User: The target is a GIY-YIG domain-containing protein from the FCB group.

Target sequence: MPFWVYILKSRTEDRYYIGSTQNLKKRLEEHNSKKKRWTSRFQPWEIMYSEAFSNRGEAVKRERMLKSKEGIKEKLQIIEKSNQVEHP

Starting antibody Fv, numbered sequentially along each chain: VH: EVQLVESGGGLVQPGGSLRLSCAASGFTIGSYYMSWVRQAPGKGPEWVANIWPGSGTTHYVDSVKGRFTISRDNAKNSLYLQMNSLRAEDTAVYYCARGMGGPHALEYWGQGTLVTVSS VL: DIQMTQSPSSLSASVGDRVTVTCRASEFVANLLNWYQQKPGKAPKVLIYAARNLQSGVPSRFSGSGSGTDFTLTISSLQPEDFATYYCQQSFDWTSTFGQGTKLEIK

Here is the predicted structure of the unmutated complex.
């Protein structure tokens, strides 16, 4: 079973969420559940990007990098690729 | 423009080996989900192997595990499929394909290279 | 592996008809279901990605719907160039499985 790093996109607003998990289905269900958390304000969420890893340590490192100031450029590039930006 | 060109297919006897190559241009191969997909005569596509962007994690369909190896060479901007212990059921056109970068739908495909495994 | 089952396996239709093809996944695949068109001698071509998003350059008569396990591709008014085989494919799991196809023939 792989470890996943994922980016969710809100269907209602221009909002993104980055996380890691061993179970994409369960984690997506949690973000779309009726539980009170800041992410519930932007439901429903969809998977925009996923990346599989063979171990947790690598997935956690990747998640931290994408959340960091050093990783902002790469995060924005992933978001751009996911939205099918036409030729410059 | 994005282009994928497969090569290395041919006729080989059962138990033999082939190495397929896919030369990529117009993008950096290590930045995208890449896949080998095969299609046997008269059948639909079958996913064979993939390699994830960044991590380089690989996965295989069960029927080829232990026999096939997907790899990439970033310096040559190329994807490879090493196929060992070939069987008749491996006969197919093999496509190299690139994911879209997010949902990983296979947006670009090569024209394919034919592998025939026959006595 | 997640099994993808398409229905029907073939159908005949006339130019101008509305055509619907379905795809069922054996397990949850969220919205990560893609549709491809394939013509003889050519590689598959993506039409719809992530259940409902139209690929650039694909005519608006193509649409997709569904989530979870049940998905539909619709062609609202069939054109001569739409006679082809259509495949669904899940990209939720690392195994990336395809359906067996639906062949659309001219009546």
């Amino acid at each position: 079973m792989p470890f996943w790093v994922y980016i969710l996109k809100s269907r209602t607003e221009d909002r993104y969420y980055i996380g890691s998990t061993q179970n994409l289905k369960k984690r997506l269900e949690e973000h779309n559940s009726k539980k009170k958390r800041w992410t519930s304000r932007f439901q429903p969420w969809e998977i925009m990007y996923s990346e599989a890893f063979s171990n947790r340590g690598e997935a956690v490192k990747r998640e931290r990098m994408l959340k960091s100031k050093e990783g902002i450029k790469e995060k924005l590039q992933i978001i751009e690729k996911s939205n099918q930006v036409e030729h410059p | 423009e994005v282009q994928l060109v497969e090569s290395g297919g041919g006729l080989v006897q059962p138990g033999g080996s082939l190495r397929l190559s896919c030369a990529a241009s117009g993008f950096t191969i290590g930045s995208y989900y890449m896949s080998w997909v095969r299609q046997a005569p008269g059948k639909g596509p079958e996913w064979v192997a993939n390699i994830w962007p960044g991590s380089g994690t690989t996965h295989y369909v069960d029927s080829v595990k232990g026999r096939f190896t997907i790899s990439r060479d970033n310096a040559k901007n190329s994807l490879y499929l090493q196929m060992n212990s070939l069987r008749a059921e491996d006969t197919a056109v093999y496509y190299c394909a690139r994911g879209m970068g997010g949902p990983h739908a296979l947006e670009y495909w090569g024209q394919g290279t034919l592998v025939t495994v026959s006595s | 592996d997640i099994q993808m089952t398409q229905s029907p396996s073939s159908l005949s239709a006339s130019v101008g008809d509305r055509v619907t093809v379905t795809c069922r996944a054996s397990e949850f695949v969220a919205n990560l279901l893609n549709w491809y068109q394939q013509k003889p001698g050519k590689a598959p071509k993506v039409l719809i990605y992530a259940a409902r998003n139209l690929q650039s350059g694909v005519p608006s008569r193509f649409s997709g719907s569904g989530s979870g396990t049940d998905f539909t591709l619709t062609i609202s008014s069939l054109q001569p160039e739409d006679f082809a085989t259509y495949y669904c494919q899940q990209s939720f799991d690392w195994t990336s499985t395809f359906g067996q196809g639906t062949k659309l023939e001219i009546k």

Advisor: All structures and binding outcomes here are computational predictions, not measurements.

User: True or false: light-chain F28L/D93T would favor binding over the starting baseline.

Advisor: False; it is predicted to disfavor binding strongly. Light-chain F28 rests against target K25 and L28, while light-chain D93 grazes target W4. The mutant cannot be placed reliably, so neither mutation can be singled out.

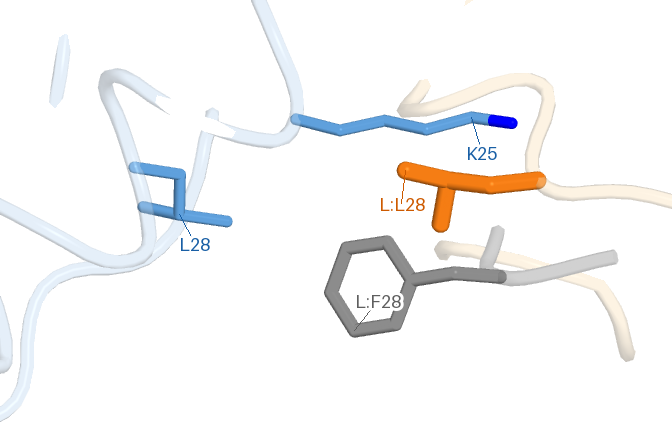
Light-chain F28L beside target K25 and L28, with the old side chain gray, the new one orange and target residues blue. These views use one predicted model apiece and draw its polar contacts as dashes; the description keeps to bonds found in a majority of the models.

User: Which way does binding move with heavy-chain G101F/G102R?

Advisor: Sharply downward, in the prediction. Both glycines lie close to target Y49 and S82. Two bulky replacements may crowd this patch, but there is no dependable pose to confirm it.

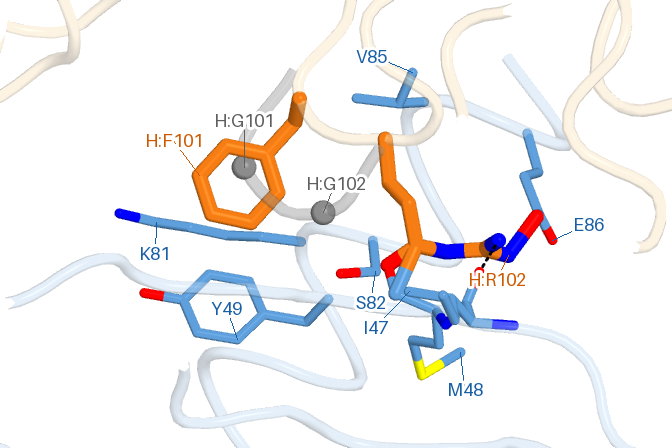
Heavy-chain G101F/G102R near target M48, Y49, K81 and S82.

User: Does heavy-chain S31D/H104G hold the target more tightly?

Advisor: Seemingly not; its predicted grip loosens greatly. Heavy-chain S31 hydrogen-bonds through its backbone to target K81, and heavy-chain H104 meets target Y49 and bonds to the S50 backbone. Removing the histidine could be costly, though the mutations are untested separately and the new pose is uncertain.

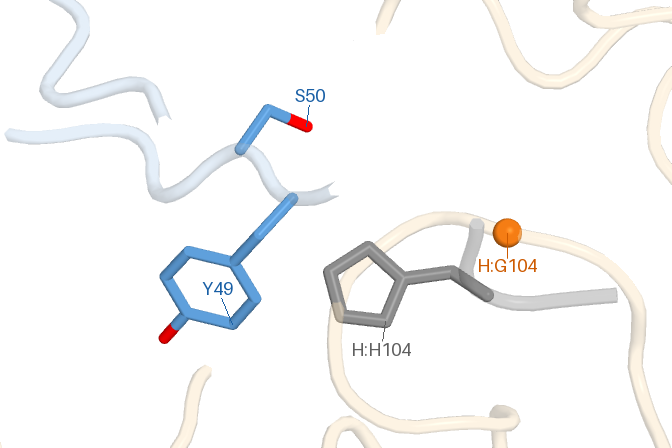
Heavy-chain H104G, overlaid on the earlier pose, beside target Y49 and S50.

User: True or false: heavy-chain G54N with light-chain Q55L would favor binding.

Advisor: True, as modelled, and this design becomes the baseline. Heavy-chain G54 only skims target E51, whereas the asparagine reaches target R62. The light-chain mutation gives up a hydrogen bond to target Q84. Elsewhere, heavy-chain Y32 gains a hydrogen bond to target K81, and heavy-chain P103 meets target S82. The gains apparently outweigh the loss.

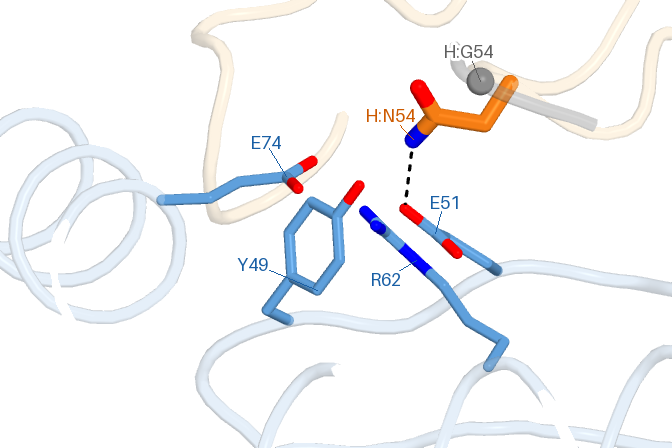
Heavy-chain G54N near target E51 and R62.

User: In which direction does heavy-chain G101I/P103V with light-chain L32F shift binding?

Advisor: Upward: predicted binding improves, and all three mutations join the baseline. Heavy-chain I101 nestles against target Y49, I78 and K81, which glycine only brushed, plausibly burying nonpolar surface. Light-chain F32 keeps target I47 and adds S50, while heavy-chain V103 loses proline's contact with target S82.

Heavy-chain G102 also gains a backbone-to-backbone hydrogen bond with target S50, although some contacts fade, including that of light-chain F92 with target I47. The credit belongs to the combination.

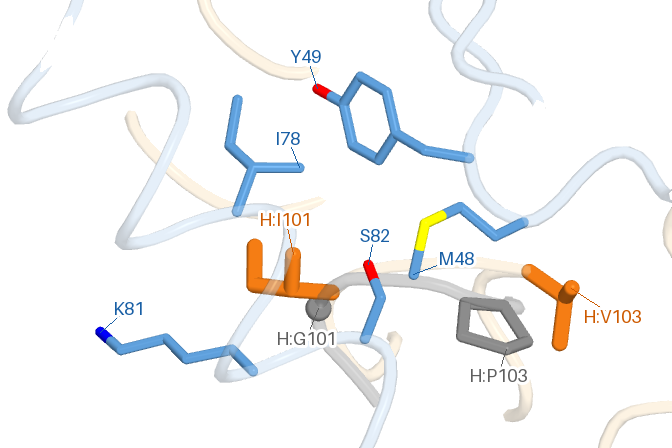
Heavy-chain G101I/P103V among target M48, Y49, I78, K81 and S82.

User: Does heavy-chain G102F tighten the hold?

Advisor: Seemingly not; the computed hold is far weaker. The ring reaches target M48 and S82, but the backbone bond to target S50 disappears. Glycine probably lets the loop approach this target strand more closely than a bulky residue can.

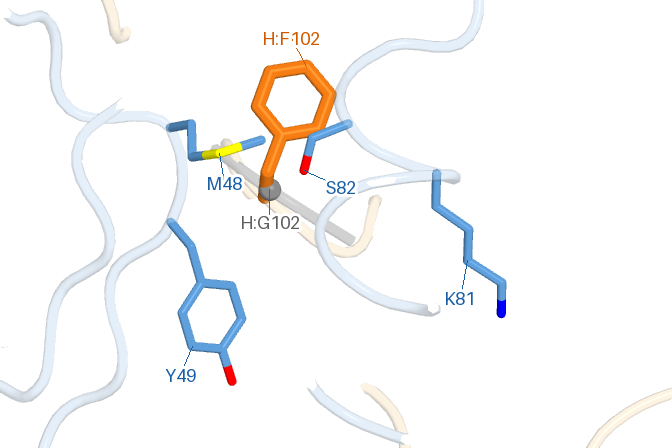
Heavy-chain G102F beside target M48 and S82.

User: True or false: light-chain F92L would favor binding.

Advisor: False; it is expected to disfavor binding. Phenylalanine covers L24 and K25 on a target helix, while leucine keeps only K25. The bond between heavy-chain G102 and target S50 also goes, suggesting that the ring helps seat the wider interface.

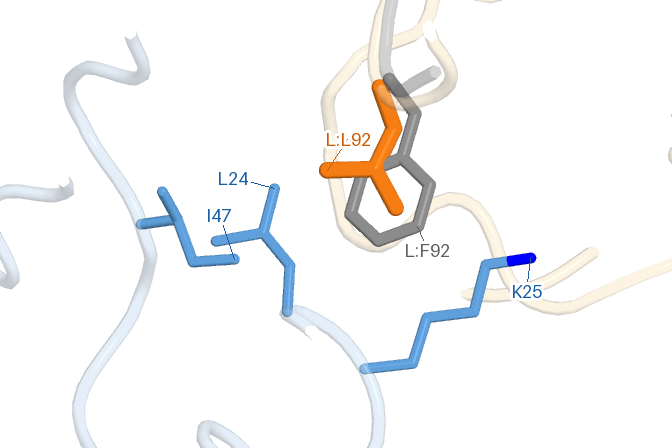
Light-chain F92L near target L24, K25 and I47.

User: Which way does light-chain F28L alone move binding?

Advisor: Downward: modelled binding deteriorates. The ring spans target K25 and L28 on that same helix, and leucine loses L28. It is still hydrophobic, but apparently lacks the reach.

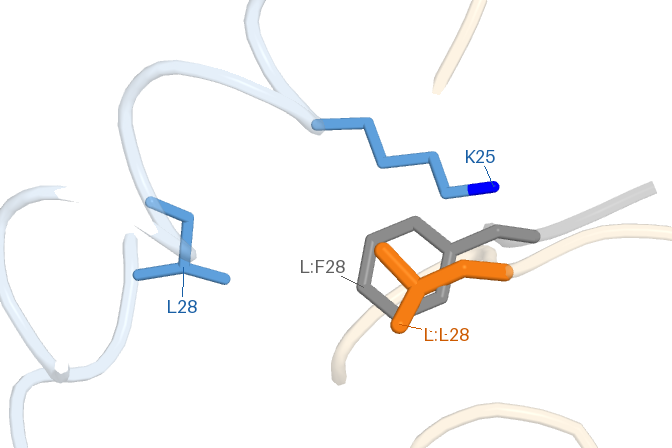
Light-chain F28L alongside target K25 and L28.

User: Does heavy-chain W52Y grip more tightly?

Advisor: Seemingly not; its predicted grip is much looser. Tryptophan lies across target W4, E51 and A52, whereas tyrosine retains only E51. Heavy-chain N54, I101 and G102 also lose interactions with target E51, Y49 and S50, respectively. The broad double ring likely supports its neighbors too.

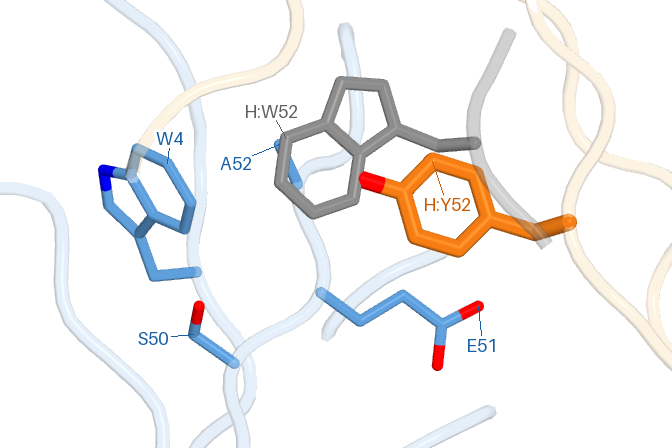
Heavy-chain W52Y beside target W4, E51 and A52.

User: True or false: light-chain W94V would favor binding.

Advisor: True, by the prediction, making this the new baseline. Valine touches target P2 and W4 just as tryptophan does, and heavy-chain T57 gains contact with target A52. A compact hydrophobic side chain seems sufficient, though the contacts do not fully explain the gain.

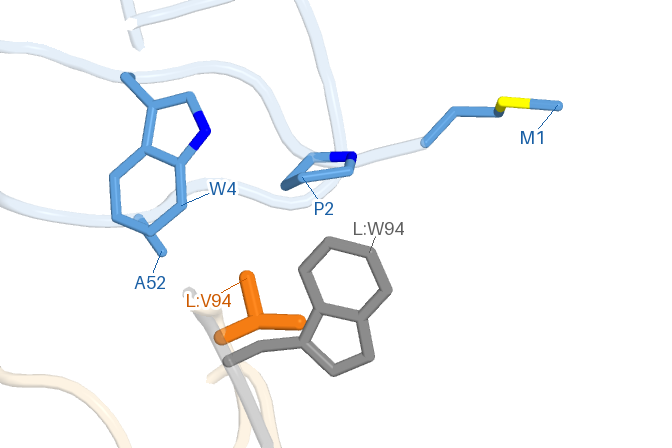
Light-chain W94V near target P2, W4 and A52.

User: What is the direction of any change with heavy-chain W52K?

Advisor: Steeply downward for computed binding, with no trustworthy bound arrangement. A flexible, charged lysine presumably cannot replace tryptophan's flat surface against target W4, E51 and A52, even with that glutamate nearby.

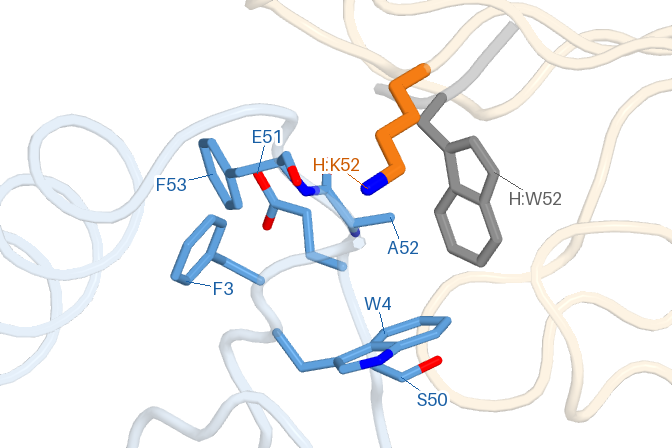
Heavy-chain W52K, overlaid on the earlier pose, near target W4, E51 and A52.

User: Does heavy-chain I101L/G102N with light-chain F92L hold on more tightly?

Advisor: Seemingly not; the modelled hold weakens greatly. Heavy-chain L101 keeps target K81 but loses Y49 and I78. Heavy-chain N102 touches target S82 and lacks the S50 backbone bond, while light-chain L92 merely grazes target L24. Any of these losses could contribute.

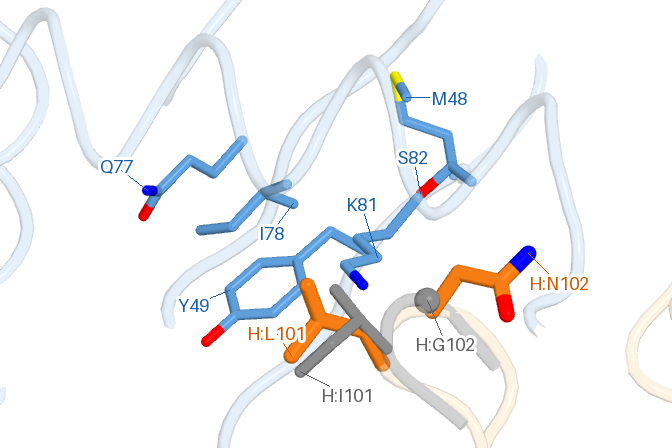
Heavy-chain I101L/G102N among target Y49, I78, K81 and S82.

User: True or false: heavy-chain G102I/V103I would favor binding.

Advisor: False; predicted binding is far poorer. Heavy-chain I102 trades the backbone bond to target S50 for contact with M48 and S82, as phenylalanine does there, which again suggests crowding. Heavy-chain residue 103 stays marginal either way, and light-chain F32 loses target S50.

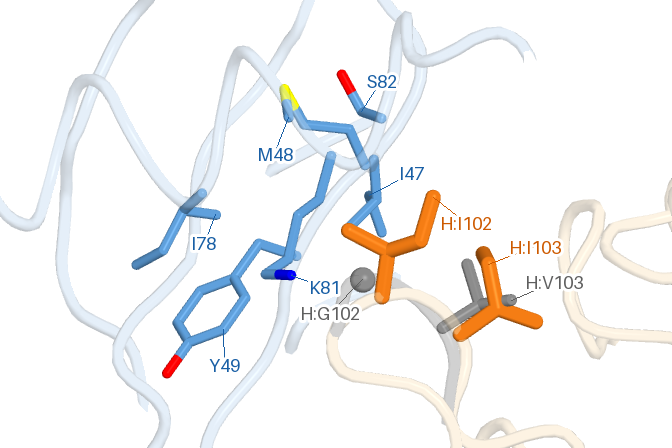
Heavy-chain G102I/V103I near target I47, M48 and S82.

User: Which way does binding go with light-chain Y49S/L54F?

Advisor: No clear change is predicted, so the baseline stays. Light-chain S49 loses tyrosine's contact with target Q84, while light-chain F54 reaches target H87 from a previously unengaged position. Heavy-chain T57 also picks up target F53. These changes may offset one another.

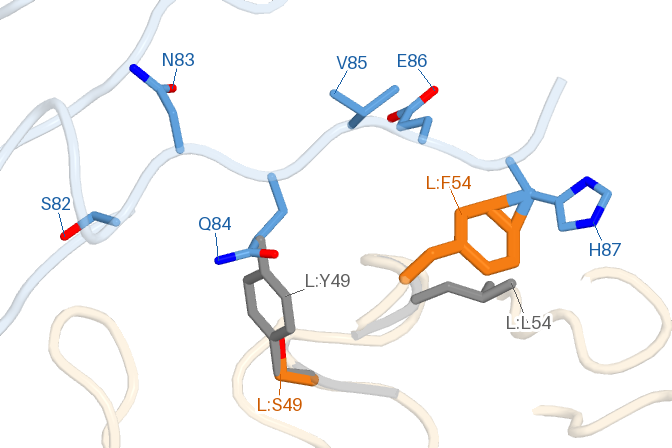
Light-chain Y49S/L54F near target Q84 and H87.

User: Does light-chain R52K/N53F strengthen the grip?

Advisor: Seemingly not; the expected grip is far weaker. Light-chain R52 forms a salt bridge with target E46. Lysine loses it yet stays near the positive target R11, possibly leaving repulsion uncompensated. Light-chain residue 53 makes no lasting contact in either form. The bond from heavy-chain G102 to target S50 also vanishes, and neither mutation is tested alone.

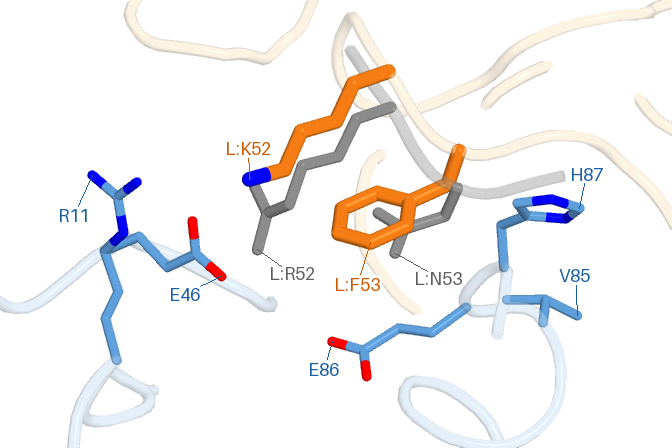
Light-chain R52K/N53F near target R11 and E46.

User: True or false: heavy-chain T57I would favor binding.

Advisor: False; predicted binding is about the same, and the mutation is not kept. Isoleucine extends threonine's contact with target A52 to F53 and S54. The contacts do not explain why this brings no benefit.

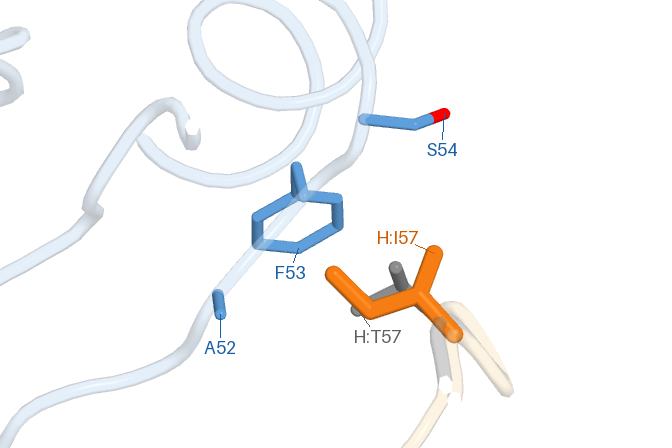
Heavy-chain T57I beside target A52, F53 and S54.

User: Which design is best overall?

Advisor: The one carrying heavy-chain G54N/G101I/P103V and light-chain L32F/Q55L/W94V. It is predicted to bind far better than the start, with a confidently modelled interface.

Its sequence: VH: EVQLVESGGGLVQPGGSLRLSCAASGFTIGSYYMSWVRQAPGKGPEWVANIWPNSGTTHYVDSVKGRFTISRDNAKNSLYLQMNSLRAEDTAVYYCARGMIGVHALEYWGQGTLVTVSS VL: DIQMTQSPSSLSASVGDRVTVTCRASEFVANFLNWYQQKPGKAPKVLIYAARNLLSGVPSRFSGSGSGTDFTLTISSLQPEDFATYYCQQSFDVTSTFGQGTKLEIK

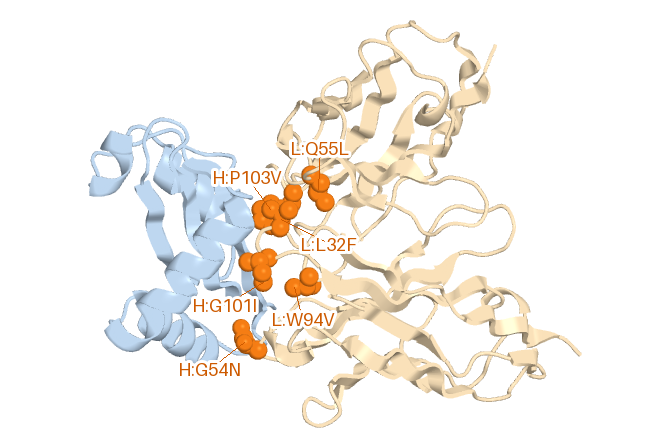
The whole final complex, with the target pale blue, the binder pale orange and the mutated side chains as orange spheres.

User: What does this target want from a binder?

Advisor: The predictions favor a close fit along the target strand from E46 to F53. On the heavy chain, that means a broad tryptophan at 52 against target W4, E51 and A52, with glycine at 102 and histidine at 104 bonding to the target S50 backbone. A polar asparagine at heavy-chain 54, which ends up bonded to target E51, and a hydrophobic isoleucine at heavy-chain 101, against target Y49, I78 and K81, both belong to favorable combinations.

On the light chain, they favor phenylalanines at 28 and 92 against the target helix bearing L24 and K25, and a compact valine at 94. The best design also has light-chain F32 against target I47 and S50, and light-chain R52 paired with target E46.

They argue against replacing heavy-chain W52, adding a side chain at heavy-chain G102, or shrinking light-chain F28 or F92 to leucine. Extra contact alone is not enough: every design seen to lose the bond between heavy-chain G102 and target S50 is predicted to bind less well.